The binder covers a mostly helical surface of the RNA polymerase sigma factor SigZ from Hymenobacteraceae. One part of this surface is rich in leucine, isoleucine and phenylalanine, while another mixes aromatic side chains with arginines.

Target sequence: MAPSSPNCTNNSSCSPSPTTAAHDPCTEAAMVFLSYEKALLGFIKNRVANTADAEDLSQQVLLKVHRHCETLPNVKNVRAWLYEISRHVVTDFYRKEKHTSPLLEETDVVDITEENPFHSLEACILPLLNLIPKKYAEPLRLSDLEGIPQQEIANQLGLSLSGAKSRIQRGREKLKAVFLECCHLELDRKGRLVSAEIRPDCSALQNC

Starting binder: GMTKEERQRLFLEYILGKIEIIMMDSKQLYKTVDFYIDLTREARREGNEEALSAYTELLGEAAEKLEIAMEEEERRNQ

Backbone model:
């Protein structure tokens, strides 16, 4: 379903223009849906195997967005709102069809009573840093462990400010990659890390 | 000033919090988005506006990362 353009009356330049209907929430809601349409369809297809059904459900999302368009000015996060609607439409599809979702969650109840979920990793911080190249590990340690301002790090290491910032960000990315490779992570229902344990096959960190 | 132990804890929270958001595998991101949708529905049902606002922001962040992961997977499959 394509949005109608309010400015197609003047000439050969018939493209969507935001300047004439910016305050109409229903026109805006349709335009917002269209900007996310591909992503929302992908979200639906992850849960609904039949392509024709998934496309029909995407159209039902558009109808719900339009039906609730007067809510849009009060929506604090439009992306979140669209995904909530999309999940609701999929849930209704399975309830009416009595189909089992291919993505049924296996429920793991994770005890989050631990006060500090990072406690088991504190002894491993320096060994983890040793797993990434020193040119990234050194500025990362200075910035994130020692709290030295990035300009001062640049001065100490003979880098421009942008060079120091780039190495620090790259160091964080490399540390995350090592972390994901070497550690088993458990997340709670809020997506927060509950525990992180070194995998048995990551021999570099076994002596932490 | 902060102690060395407090700084190490904040560093771990920063890095590991980013892992929650930046897990590039769309399979896990679909689950994270569902998780936050459930939390927003519970907060809304309970009338807990502070929790609703916080979970709504986390949902938006997770959904944005999911979109990036889906685009990257689509590119790899072409």
């Amino acid at each position: 379903m394509a949005p109608s353009s309010p400015n197609c009356t003047n000439n050969s330049s018939c493209s969507p223009s935001p300047t004439t209907a910016a305050h109409d929430p229903c026109t805006e809601a349709a335009m917002v849906f269209l900007s996310y349409e591909k992503a929302l369809l992908g979200f639906i297809k992850n849960r609904v195997a039949n392509t024709a059904d998934a496309e029909d459900l995407s159209q039902q999302v558009l109808l719900k967005v339009h039906r609730h368009c007067e809510t849009l000015p009060n929506v604090k996060n439009v992306r979140a709102w669209l995904y909530e609607i999309s999940r609701h439409v999929v849930t209704d599809f399975y309830r009416k069809e009595k189909h089992t979702s291919p993505l049924l969650e296996e429920t793991d109840v994770v005890d989050i009573t631990e006060e500090n979920p990072f406690h088991s990793l504190e002894a491993c911080i320096l060994p983890l840093l040793n797993l990434i190249p020193k040119k990234y590990a050194e500025p990362l340690r200075l910035s994130d462990l020692e709290g030295i301002p990035q300009q001062e790090i640049a001065n100490q290491l003979g880098l421009s400010l942008s060079g120091a910032k780039s190495r620090i960000q790259r160091g964080r990315e490399k540390l995350k990659a090592v972390f994901l490779e070497c550690c088993h992570l458990e997340l709670d229902r809020k997506g927060r890390l509950v525990s992180a344990e070194i995998r048995p096959d990551c021999s570099a960190l076994q002596n932490c | 000033g902060m102690t060395k132990e407090e700084r190490q804890r904040l560093f771990l929270e920063y890095i590991l919090g980013k892992i929650e958001i930046i897990m590039m595998d769309s399979k896990q991101l679909y689950k994270t988005v569902d998780f936050y949708i459930d939390l927003t529905r519970e907060a809304r049902r309970e009338g807990n506006e502070e929790a609703l606002s916080a979970y709504t922001e986390l949902l938006g962040e997770a959904a944005e990362k999911l979109e990036i992961a889906m685009e990257e997977e689509e590119r790899r499959n072409q």

The binder is a 78-residue miniprotein with three helices. Every structure described here, and every gain, loss or lack of change, is a computed estimate rather than a measurement. Each mutant is made from and compared with the working design, the best one so far, which is initially the starting binder.

## Mutant 1: F11I, E67R and E74D

Binder F11 sits in helix 1 against target I125, L140, D144, L145 and L175. In helix 3, E67 touches target Y36 and A39, pairs with R79 and hydrogen-bonds to Y83, while E74 pairs with K38.

The three replacements together are predicted to weaken binding greatly, and no reliable pose emerges. A smaller hydrophobic side chain, a reversed charge and a shortened acid could each contribute, but their effects cannot be separated.

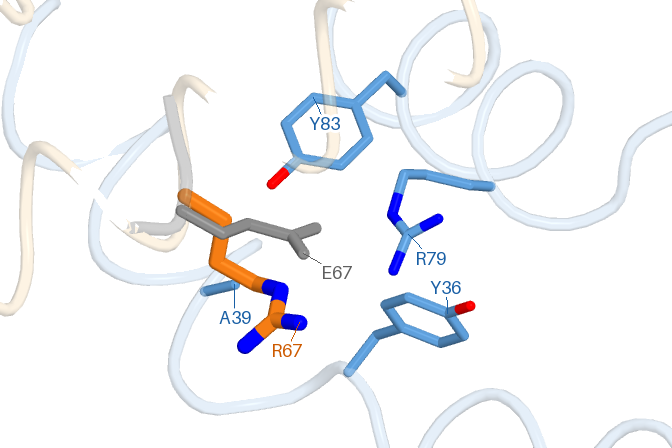
E67R overlaid on the earlier pose near target Y36, A39, R79 and Y83, with the old side chain gray, the new one orange and target residues blue. The close-ups each come from a single predicted structure, whose polar contacts are dashed; the description keeps to bonds found in a majority of the models.

## Mutant 2: D34A

Binder D34, in helix 2, forms salt bridges with target R47 and R87. With alanine here, the predicted effect is strongly negative and the binder's placement becomes uncertain. Removing the carboxylate probably leaves these arginines short of a countercharge.

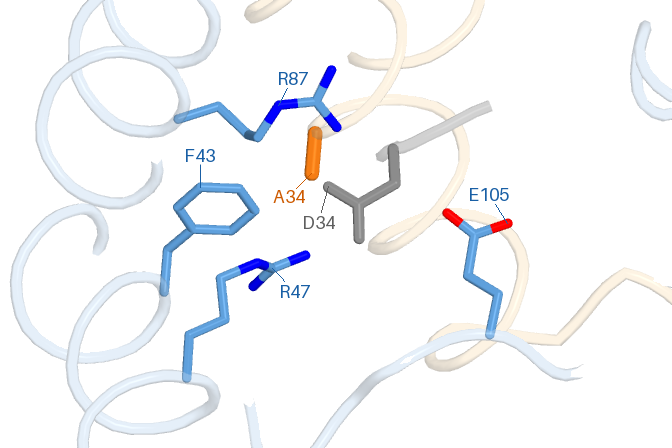
D34A overlaid on the earlier pose, with target F43, R47, R87 and E105.

## Mutant 3: E64W

Binder E64 lies in helix 3 against target R79. The tryptophan mutant is far inferior by the score and has no dependable pose. A rigid, bulky ring may be hard to accommodate beside the arginine.

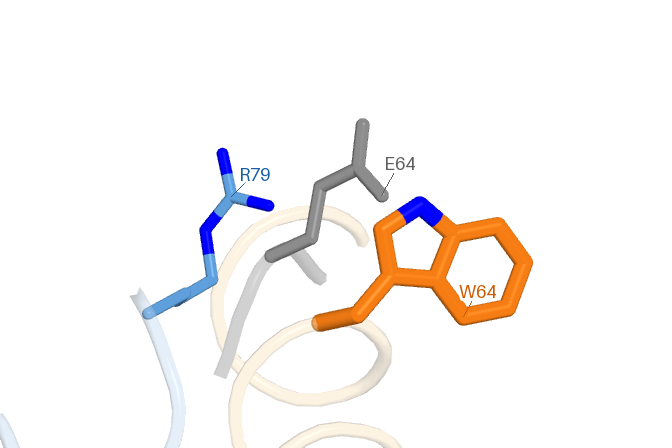
E64W overlaid on the earlier pose beside target R79.

## Mutant 4: E64K

Lysine replaces the same glutamate next to target R79, reversing the charge. Predicted binding is essentially unchanged, and the working design keeps E64.

K64 still touches R79. The pose shifts, and binder R7 trades its contact with target G147 for a hydrogen bond to the L145 backbone. Negative charge thus seems dispensable at position 64, where lysine shares glutamate's long, flexible chain and polar tip.

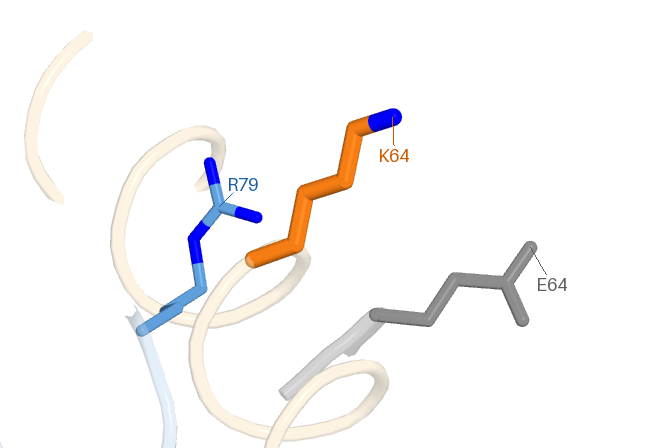
E64K beside target R79, with the old binder overlaid on the new pose.

## Mutant 5: E64N, L66F and E74D

All three positions are in binder helix 3: E64 contacts target R79, L66 grazes F43 and Y83, and E74 pairs with K38. The combination is expected to hurt considerably and yields no credible pose. Shorter polar side chains or crowding by phenylalanine might be responsible. E74D also occurs in mutant 1, but neither mutant isolates it.

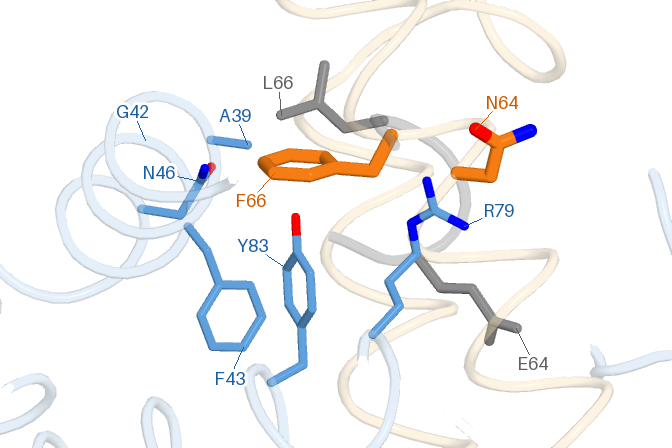
L66F and E64N, with target A39, G42, F43, N46, R79 and Y83.

## Mutant 6: E64Y

Tyrosine takes the place of binder E64 against target R79. Predicted binding weakens sharply, and the complex cannot be modelled with confidence. As with tryptophan, a stiff ring appears to substitute poorly for a flexible chain.

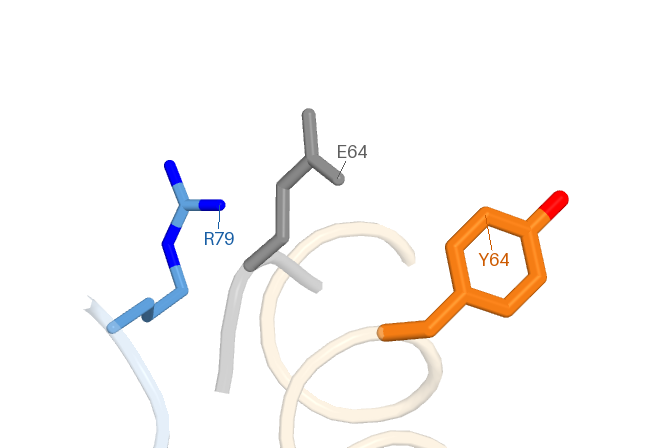
E64Y overlaid on the earlier pose next to target R79.

## Mutant 7: Y30K

Binder Y30, in helix 2, rests on target F43 and N46. By the score, the lysine mutant is much inferior, and its pose is unresolved. The replacement puts a positive charge close to target R47, so repulsion is a plausible cause.

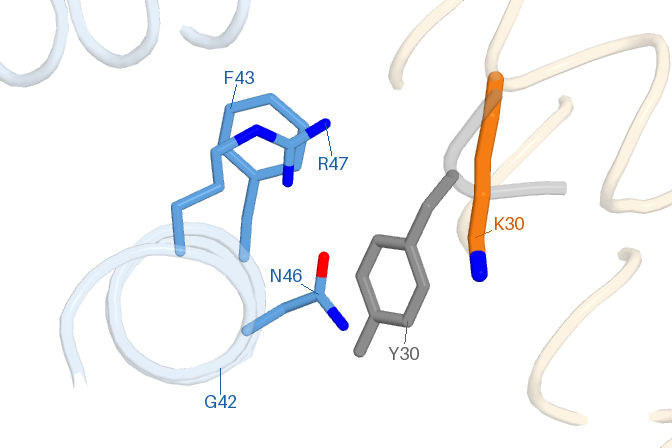
Y30K overlaid on the earlier pose, with target G42, F43, N46 and R47.

## Mutant 8: V33Y

Binder V33 makes a hydrophobic contact from helix 2 to target F43. Tyrosine has a large negative predicted effect, leaving no trustworthy pose. The space that holds valine may be too tight for an aromatic ring.

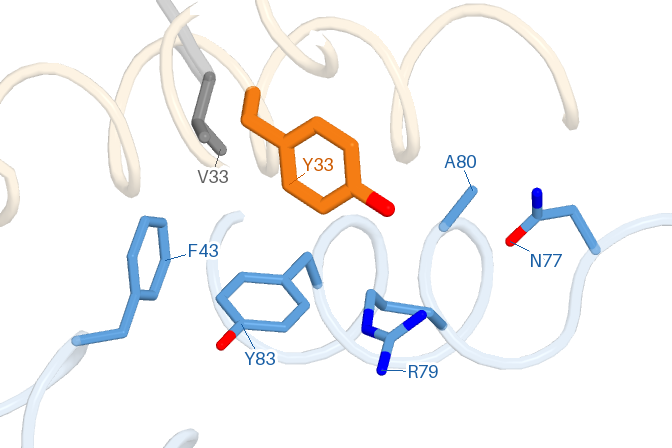
V33Y overlaid on the earlier pose, with target F43, N77, R79, A80 and Y83.

## Mutant 9: G60N

Binder G60, in helix 3, only brushes target N77, R79 and A80. Asparagine is predicted to weaken binding, so glycine stays.

N60 lies against N77 and R79 and hydrogen-bonds to the latter. The pose shifts, with binder R7 again exchanging target G147 for the L145 backbone. The added contacts do not explain the loss, although glycine may let the helix settle more comfortably.

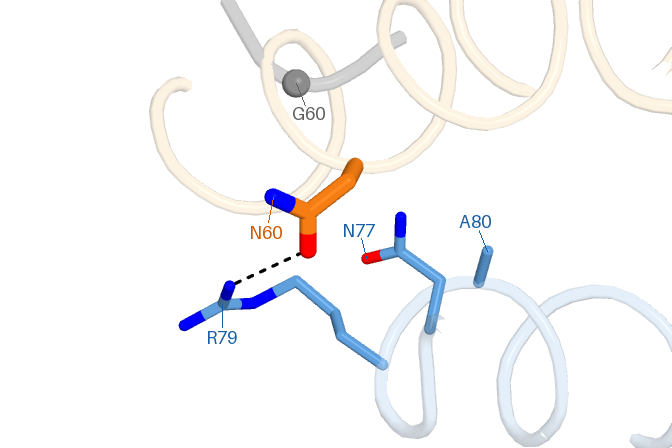
G60N near target N77, R79 and A80, with the old binder overlaid on the new pose.

## Mutant 10: E64L

This replacement puts leucine at binder E64's contact with target R79. It is expected to hurt badly.

L64 keeps that contact in a shifted pose. Elsewhere, binder E20 gains a hydrogen bond to the target L193 backbone, and binder M23 meets L187. These gains do not account for the result; a branched, nonpolar side chain may simply suit the charged surroundings poorly.

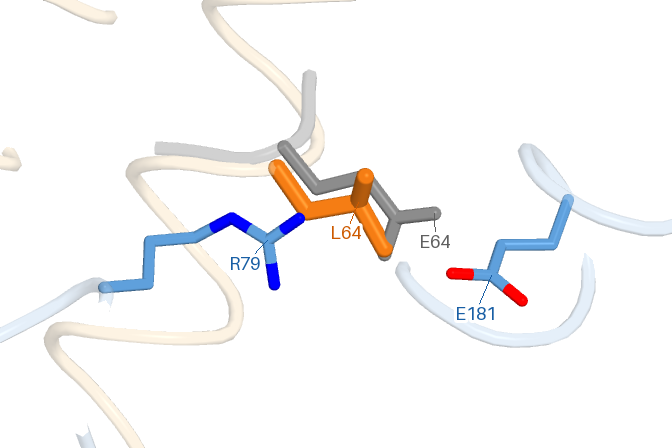
E64L with target R79 and E181, the old binder overlaid on the new pose.

## Mutant 11: E64D

Aspartate shortens binder E64, the neighbour of target R79, while preserving its charge. The predicted effect is strongly negative, with no convincing pose. Since lysine is tolerated and aspartate, leucine and the aromatics are not, this position seems to need length, flexibility and a polar end together.

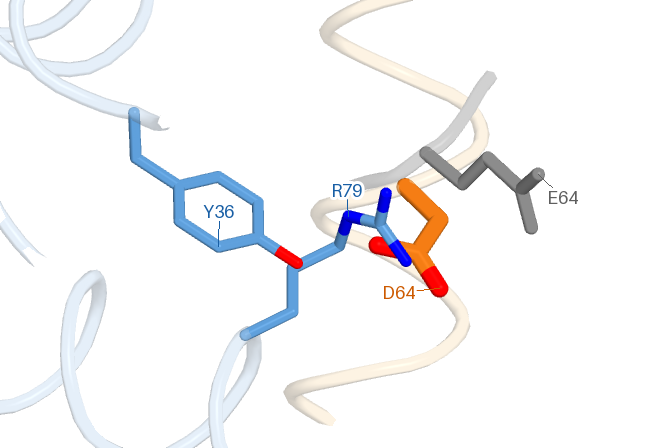
E64D overlaid on the earlier pose, with target Y36 and R79.

## Mutant 12: A63D

Binder A63, in helix 3, nestles against target R79 and Y83. Aspartate is predicted to weaken binding severely, and the binder finds no clear placement. Burying a larger, charged group here is probably costly, and target E84 nearby may repel it.

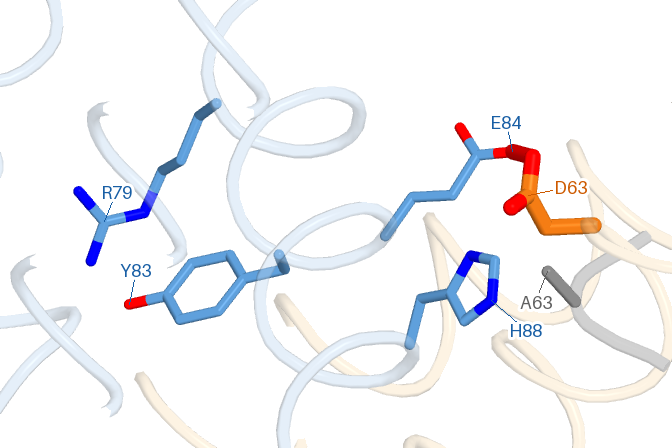
A63D with target R79, Y83, E84 and H88.

## Mutant 13: Y30F

Phenylalanine removes the hydroxyl from binder Y30, which contacts target F43 and N46. The mutant is superior by the score and becomes the working design.

F30 retains both contacts, and its backbone hydrogen-bonds to target R47. As the pose shifts, binder R7 loses target G147 and binder F11 loses L140. Dropping the hydroxyl may let helix 2 seat better without introducing a charge as lysine does.

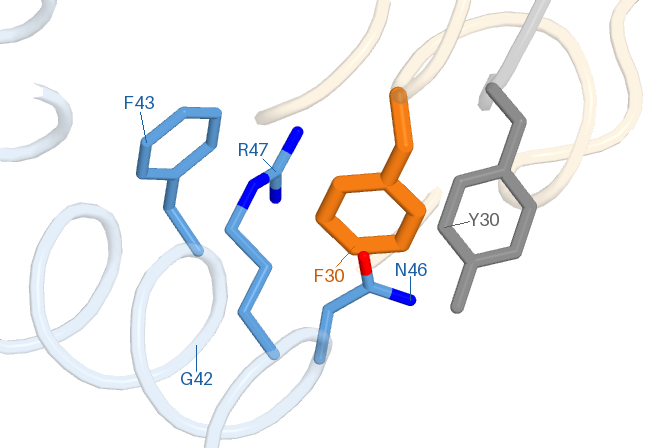
Y30F near target G42, F43, N46 and R47, with the old binder overlaid on the new pose.

## Mutant 14: I22G

Binder I22, in helix 1, has no persistent contact with the target. Glycine is expected to help and is carried forward alongside Y30F.

G22 makes no lasting contact either, but the pose moves: binder R7 gains target D144 and G147, and binder R9 forms a salt bridge with E122. The benefit is probably indirect, perhaps from freedom near the end of helix 1 that lets it reposition.

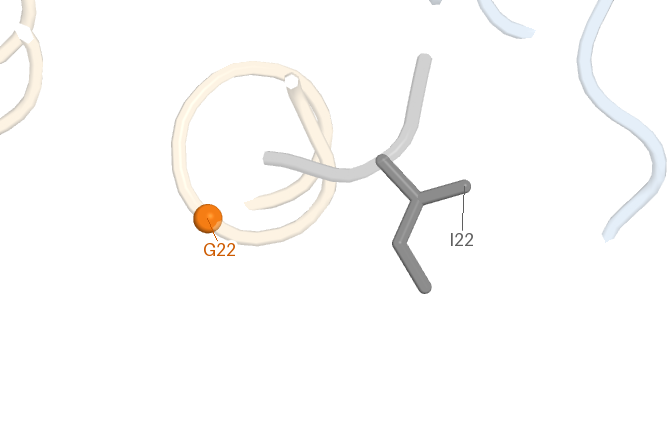
I22G with the old binder overlaid on the new pose and no target residue close enough to draw.

## Mutant 15: Y14F, E20M and K31H

In binder helix 1, Y14 touches target R172, while E20 lies against R192 and L193, pairing with the arginine and hydrogen-bonding to the leucine's backbone. K31, in helix 2, has no stable target contact. Together the replacements are predicted to strengthen binding, and all three enter the working design.

F14 stays on R172, M20 meets L187 and L193, and H31 reaches K190. Binder L12, E13 and L16 gain target F179, F118 and L121, respectively, while L16 loses L193 and binder Q28 loses its hydrogen bond to the R189 backbone. Broader hydrophobic packing may outweigh the lost polar bonds, but no single replacement can be credited.

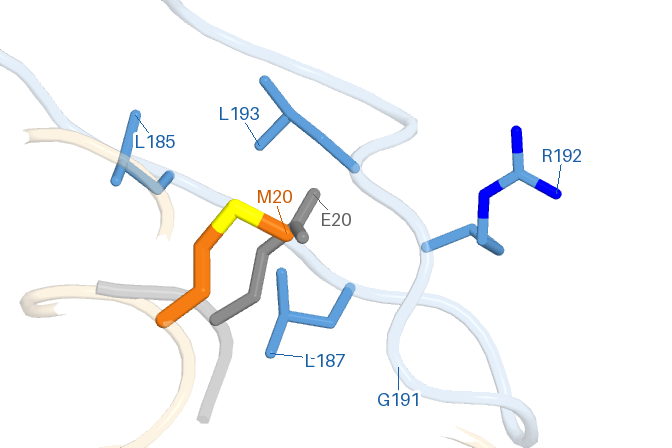
E20M with target L185, L187, G191, R192 and L193.

## Mutant 16: F30N

Asparagine replaces binder F30, which rests on target F43 and N46. The predicted effect is about neutral, and the working design retains phenylalanine.

N30 gives up F43 but contacts and hydrogen-bonds to N46 and R47, with its backbone also bonding to R47. Polar bonds apparently compensate for the lost ring, so this position need not be aromatic.

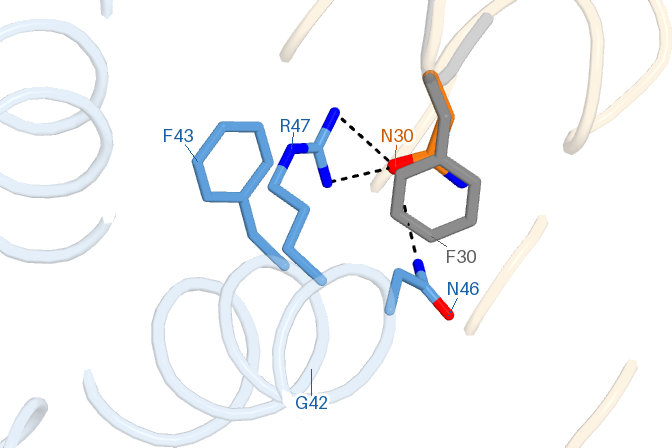
F30N with target G42, F43, N46 and R47.

## The final design

The best design is mutant 15, which carries Y14F, E20M, I22G, Y30F and K31H. It is far superior to the starting binder by the score, and its interface is modelled with confidence.

Final binder: GMTKEERQRLFLEFILGKIMIGMMDSKQLFHTVDFYIDLTREARREGNEEALSAYTELLGEAAEKLEIAMEEEERRNQ

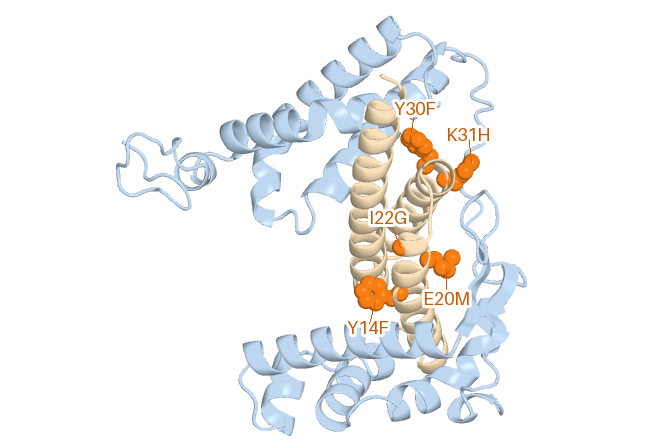
The final complex, with the target pale blue, the binder pale orange and side chains that differ from the start shown as orange spheres.

## What the target wants from a binder

The predictions favor a hydrophobic face on binder helix 1. F11, L12, I15, L16 and I19 cover the target patch around F118, I125, L175 and F179, and M20, M23 and M24 extend it to L187. This preference rests mainly on modelled contacts, since none of these positions is tested alone. Glycine at 22 appears to help indirectly.

On helices 2 and 3, the predictions favor acids facing the target's basic residues. The clearest case is binder D34 with target R47 and R87, while the model also pairs binder D38 with R87, E67 with R79 and E74 with K38. Binder position 64 does best with a long, flexible, polar side chain, either glutamate or lysine, and position 30 with phenylalanine or asparagine. Small residues are preferred at binder V33, G60 and A63.

The computed results argue against removing the acid at 34, placing lysine at 30, enlarging the residues at 33, 60 or 63, and using short, aromatic or nonpolar side chains at 64.